# Tuning a nanobody against ribosomal protein uS17

The target is small ribosomal subunit protein uS17 from an unclassified Candidatus Omnitrophota bacterium: MAEHQRKQAIGIVVSNKMEKTAIVEVTRRVQHPVYQKVMTRRKKYVAHDEQKAAKIGDKVLMVESKPISKTKRWRIVQILSTAS

The starting binder is a 118-residue nanobody: QVQLQESGGGLVQAGGSLRLSCAASGTTYPPLLMGWYRQAPGKEREFVATILENGFTVYADSVKGRFTISRDNAKNTVYLQMNSLKPEDTAVYYCAVILSAYNYRPYWGQGTQVTVSS

The predicted pose of the binder on its target:
């Protein structure tokens, strides 16, 4: 059974003003199969940041988990780089 | 509770290779995340590579194409194959483990020195 498979995503923190919560923007590049045009898709995720470690501009790894609240299904588990 | 033992560091000439290992004990199940950070003298600790229990990997840009991370879930051991080493790779390398998404506090090893001479 694969019902508990965990998903992961990498993105850039765009907001961290809420308590233990960061907004992470994930950018995907998608090539249209008919027109061959590369398109950019961006999606914002609400992620839990238990350690309050993520700062705006940080690149983070987050994992999907059981809902912490209605809007938080993702947790930041690693800071991959900091803004420079 | 969780104990991490790094090994494999040492002195190597530029262009050479080393393989780091880190064995995690005190856990029954494979950790969610195993990875490596490094810290050069006078610098902040920086991310190197990570591997999730599902095999997903992430590398720092500075090591992509030269370093390969892998894990053996039966032994709870993570490996870092470091090829084409540069003097800039000189640092203490730290193993890091996160057991689960619900208790994501990292556990750190004591570090192993890697020195790359020109």

Numbering is sequential along each chain, not an antibody scheme. All structures and binding outcomes here are computed rather than measured.

The site lies mainly on the target's strands. Target Q78 is surrounded by nanobody L33, Y37, F47 and T50. The nanobody's CDR2 loop covers target R6, Q8 and I10, while CDR3 reaches target V77, S65 and K66. Each trial mutates the running best, initially the starting design, and is compared with it.

## Trial 1

V58F, I98F and Y104I together make predicted affinity far lower. Originally, CDR2's V58 rests on target I10 and L80, CDR3's I98 on target V77, and Y104 on target E50 and V77. The variant has no reliable pose, so the loss cannot be traced to any one mutation.

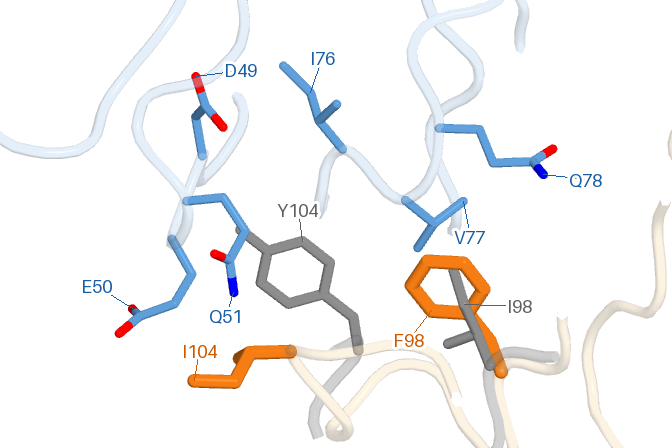
Y104I and I98F near target E50, V77 and Q78, with old side chains gray, new ones orange and target residues blue. In every panel, a dashed line is a polar contact in that particular model; a bond that most other predictions lack is treated as absent in the text.

## Trial 2

With L33F, in CDR1, predicted binding is much weaker. The leucine lies against target Q78, but the mutant cannot be placed with confidence. A rigid ring may fit poorly among these particular neighbours.

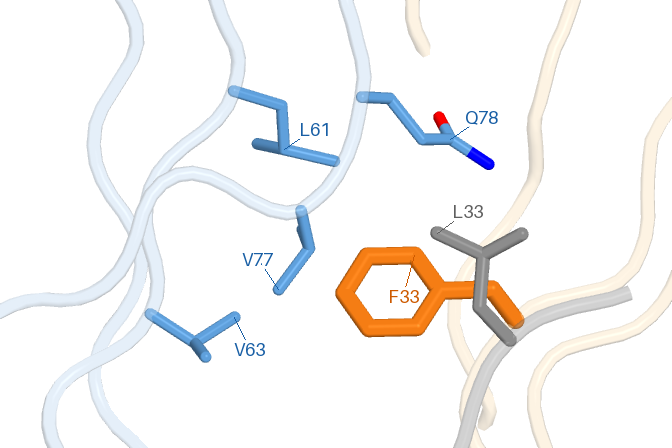
L33F beside target L61, V63, V77 and Q78.

## Trial 3

E53W, in CDR2, leaves predicted affinity about the same. The glutamate's salt bridge to target R6 gives way to tryptophan packing against R6 and V63, and nanobody L32 also reaches V63. The new packing may offset the lost charge pair. The running best is unchanged.

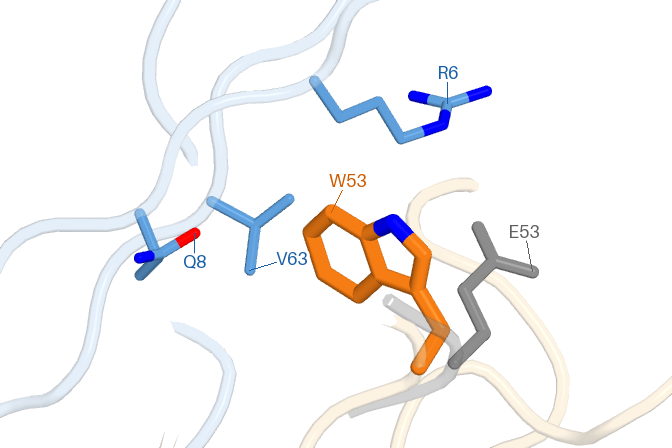
E53W with target R6, Q8 and V63.

## Trial 4

The combination of L33V, T50Q and A101S is predicted to bind far more weakly. L33 and CDR2's T50 both meet target Q78, T50 through a hydrogen bond, while CDR3's A101 only grazes the target. No dependable pose emerges, so disruption around Q78 is only a possible cause.

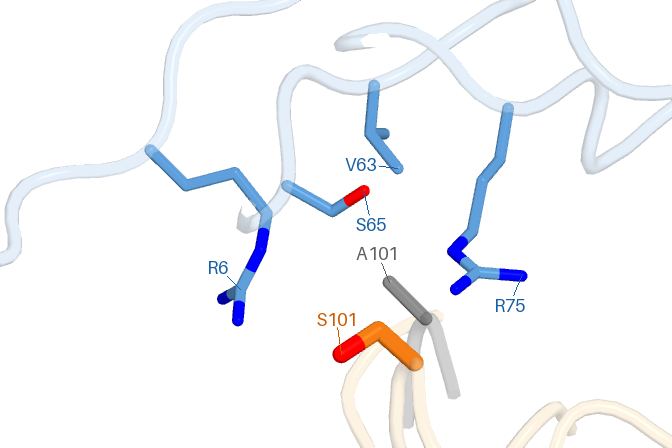
A101S, laid onto the earlier design's pose, near target R6, V63, S65 and R75.

## Trial 5

T50R alone sharply lowers predicted affinity. Threonine fits against target Q78 and hydrogen-bonds to it, whereas the arginine variant has no trustworthy pose. The position probably suits a short polar side chain better than a long charged one.

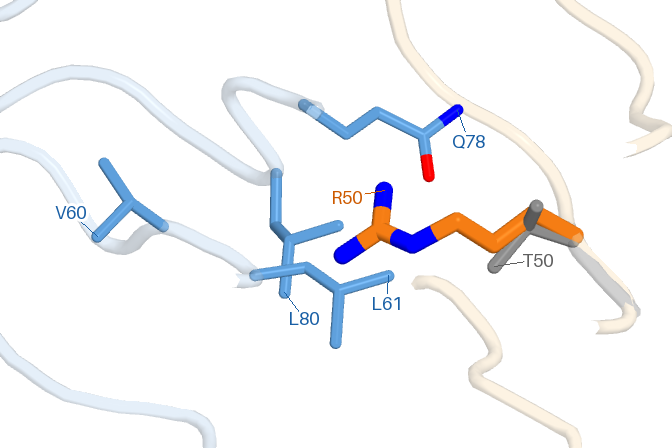
T50R, laid onto the earlier design's pose, near target L61, Q78 and L80.

## Trial 6

I98L is predicted to bind more tightly and becomes the running best. Both side chains touch target V77, so the contacts do not explain the gain. Leucine branches farther from the backbone, which may suit the local shape of CDR3.

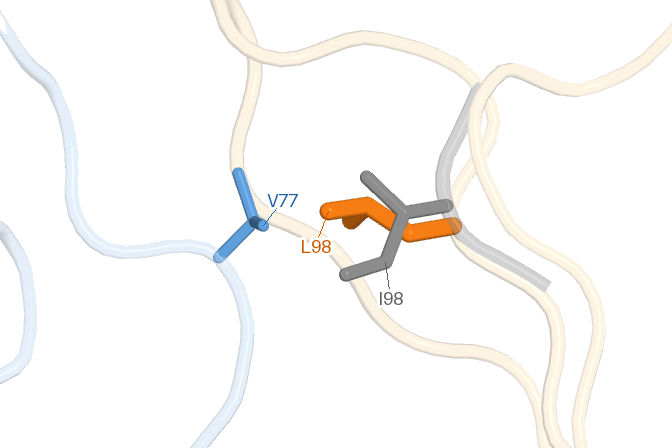
I98L next to target V77.

## Trial 7

After P30L, predicted binding is essentially unchanged. Neither residue at this CDR1 position keeps a lasting contact with the target, which probably accounts for the tie. The proline stays.

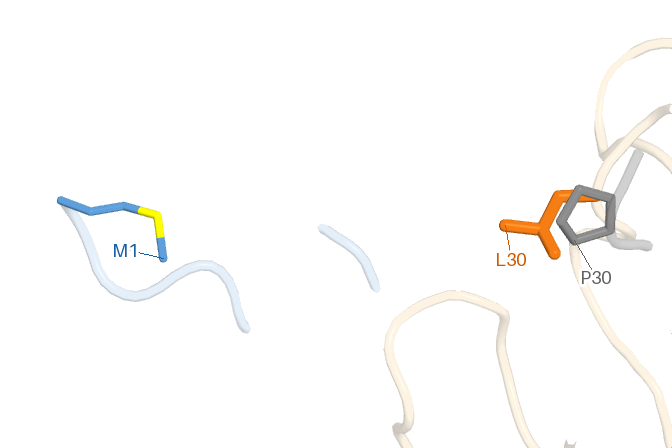
P30L with target M1.

## Trial 8

With E53D and A101R, predicted affinity is higher, and both are carried forward. In the running best's model, E53 sits near the like-charged target E3; the shorter aspartate pairs with target R6 instead.

Where A101 only brushes the surface, arginine lies along target R6, V63, S65 and R75 and hydrogen-bonds to the backbone of E64, despite the positive charge of R6 nearby. Nanobody Y104 also trades its contact with target V77 for hydrogen bonds to Q51 and R75. Either mutation, or both, could be responsible.

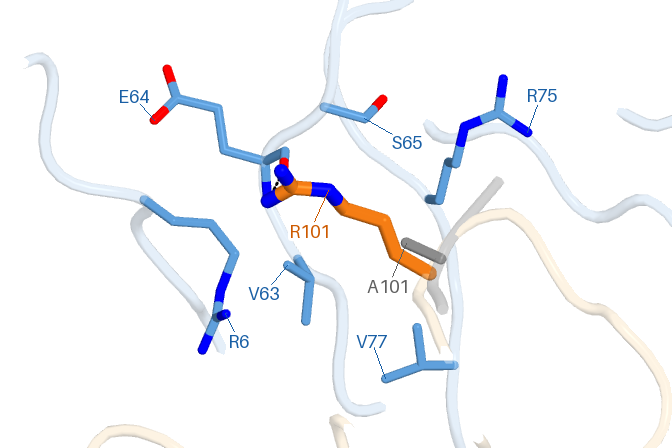
A101R among target R6, V63, E64, S65 and R75.

## Trial 9

L33I, T50V and Y102E give much weaker predicted binding. I33 keeps the contacts with target V77 and Q78, but valine lacks threonine's hydroxyl and loses the hydrogen bond to Q78. Nanobody F47 leaves Q78 too. In CDR3, Y102 lies against target S65 and R75 and hydrogen-bonds to the K66 backbone, while glutamate makes no stable contact. Losses at both patches may contribute.

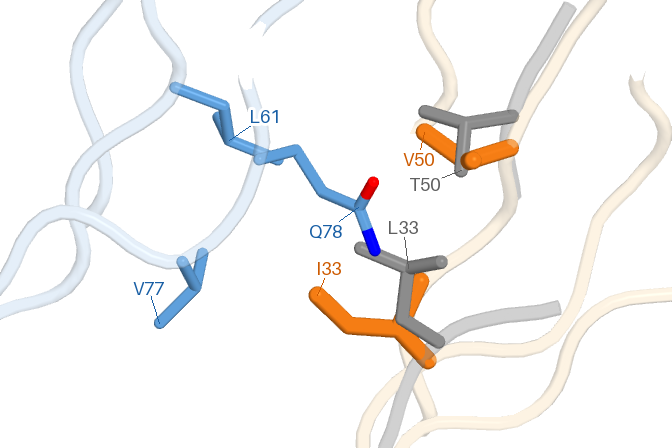
L33I and T50V near target L61, V77 and Q78.

## Trial 10

R101N lowers predicted affinity. Asparagine keeps neither the arginine's packing nor its hydrogen bond to the target E64 backbone, and neighbouring Y102 lets go of target S65 and K66. Gains elsewhere, including nanobody L32 against target R6, do not compensate. This single mutation suggests that a long side chain at 101 helps seat CDR3 in this pose.

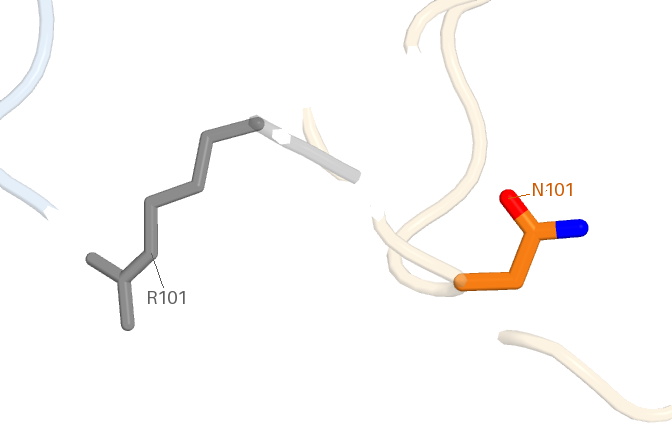
R101N, with the old binder laid onto the new pose and no target residue close enough to draw.

## Trial 11

A variant with L32T, L98F and Y102N is predicted to bind much more weakly. CDR1's position 32 is marginal before and after. F98 only skims target V77, which leucine contacts well, and N102 loses the tyrosine's interactions. Nanobody R101 also slips from target V63, E64 and S65, suggesting a wider loosening of CDR3.

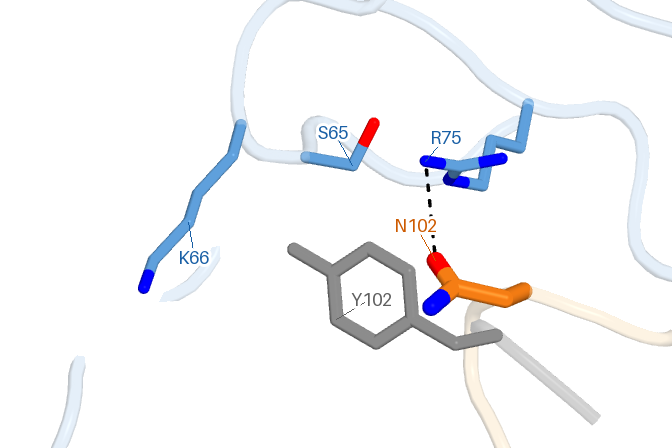
Y102N near target S65, K66 and R75.

## Trial 12

Predicted affinity is far lower with F56L and Y102W. CDR2's F56 spans target Q8 and I10, but leucine reaches only Q8. Tryptophan touches target S65 and K66, yet lacks the tyrosine's backbone hydrogen bond and its contact with R75. Reduced coverage or lost hydrogen bonding could each matter.

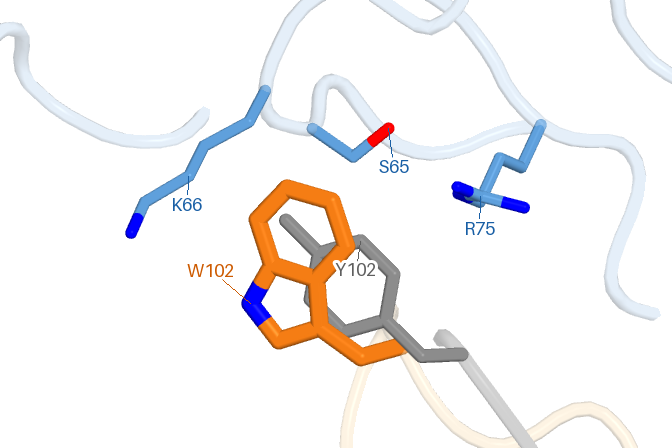
Y102W beside target S65, K66 and R75.

## Trial 13

L52I, D53G and R101K weaken predicted binding. In CDR2, I52 keeps target Q8 and adds L61, but glycine gives up the salt bridge to R6. Lysine preserves most of the arginine's contacts, though not the packing against R6, and Y102 loses its hydrogen bond to target K66. A looser hold on R6 is a plausible cause.

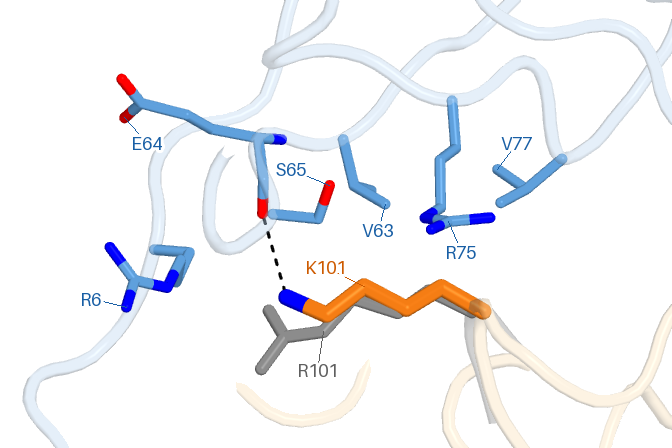
R101K among target R6, V63, E64, S65 and R75.

## Trial 14

Pairing L33F with Y102F makes predicted binding far weaker. F33 retains target V77 and Q78, whereas F102 loses S65 and the K66 hydrogen bond and scarcely meets R75. The missing hydroxyl may matter, but L33F was also unfavorable alone in trial 2.

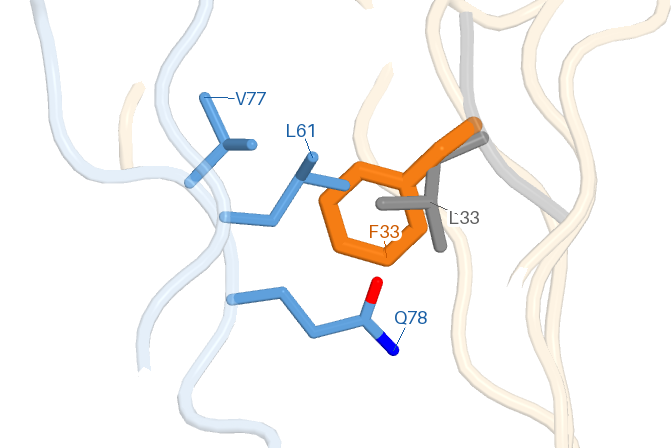
L33F next to target L61, V77 and Q78.

## Trial 15

With L33Y, T57I and L98P, predicted binding is stronger, giving a new running best. The pose shifts. Y33 keeps target Q78, and nanobody L32 takes up V77 as positions 33 and 98 release it. CDR2's position 57 has no lasting contact before or after.

Nanobody L52 and F56 gain target L61, and R101 no longer crowds the like-charged target R6, although the F47 contact with Q78 and the N54 hydrogen bond to Q8 are lost. Proline may reshape CDR3 and help accommodate a ring at 33, but no mutation is tested alone.

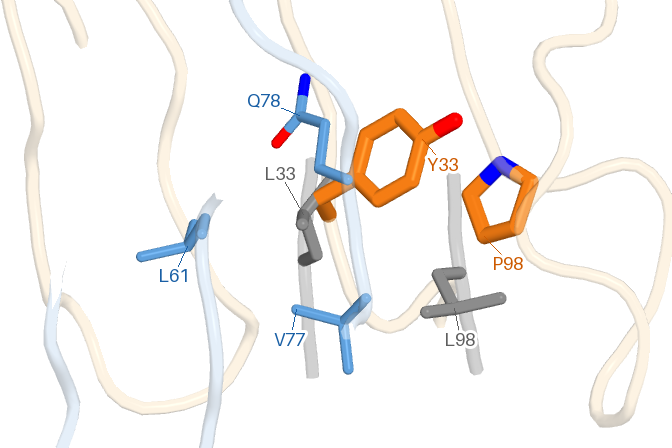
L33Y and L98P near target L61, V77 and Q78.

## Trial 16

F56L with Y104D makes predicted affinity much lower. In the shifted pose, F56 covers target Q8 and L61. Y104 hydrogen-bonds to target D49 and nestles against Q51, A53 and I76 through I79. The variant's pose is unreliable, but aspartate would remove that broad ring and put a negative charge near D49. F56L may contribute as well.

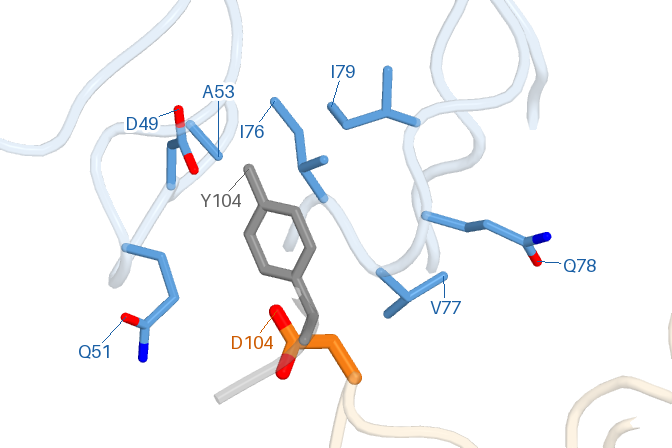
Y104D near target D49, Q51, A53 and I76 through I79.

## The resulting design

The best design overall comes from trial 15 and differs from the start by L33Y, E53D, T57I, I98P and A101R. It is predicted to bind far more tightly than the start, with a moderately confident interface.

Its sequence is: QVQLQESGGGLVQAGGSLRLSCAASGTTYPPLYMGWYRQAPGKEREFVATILDNGFIVYADSVKGRFTISRDNAKNTVYLQMNSLKPEDTAVYYCAVPLSRYNYRPYWGQGTQVTVSS

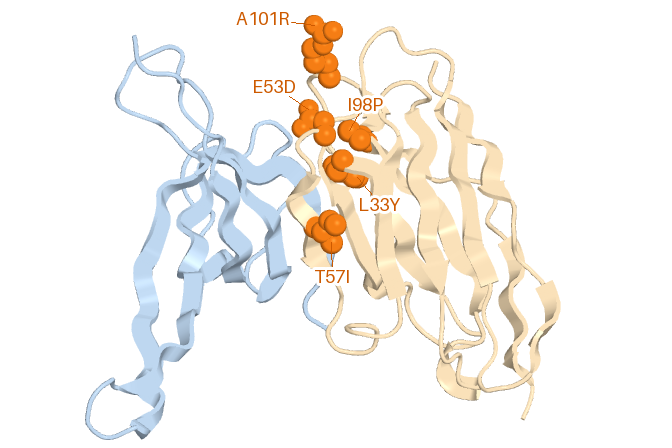
The whole final complex, with the target pale blue, the binder pale orange and side chains that differ from the start as orange spheres.

## What the target wants

The predictions favor enclosing target Q78, with a short hydrogen-bonding threonine at nanobody position 50 and tyrosines at 33 and 37. Nonpolar F47, L52, F56 and V58 cover the neighbouring target Q8, I10, L61 and L80, and L32 covers V77. An aspartate at 53 complements target R6, although tryptophan matched the original glutamate there.

In CDR3, the final model favors a broad, hydrogen-bonding tyrosine at 104 between target D49 and the I76–I79 strand, with Y102, N103 and R105 engaging Q51. Arginine at 101 outperforms asparagine in the earlier pose, but is not among the final model's main contacts.

The predictions argue against arginine at 50 and phenylalanine at 33. Every variant replacing F56, Y102 or Y104 is also predicted to bind more weakly, though always alongside other mutations. Tyrosine at 33 and proline at 98 are favored only as a set with I57, so they are best kept together.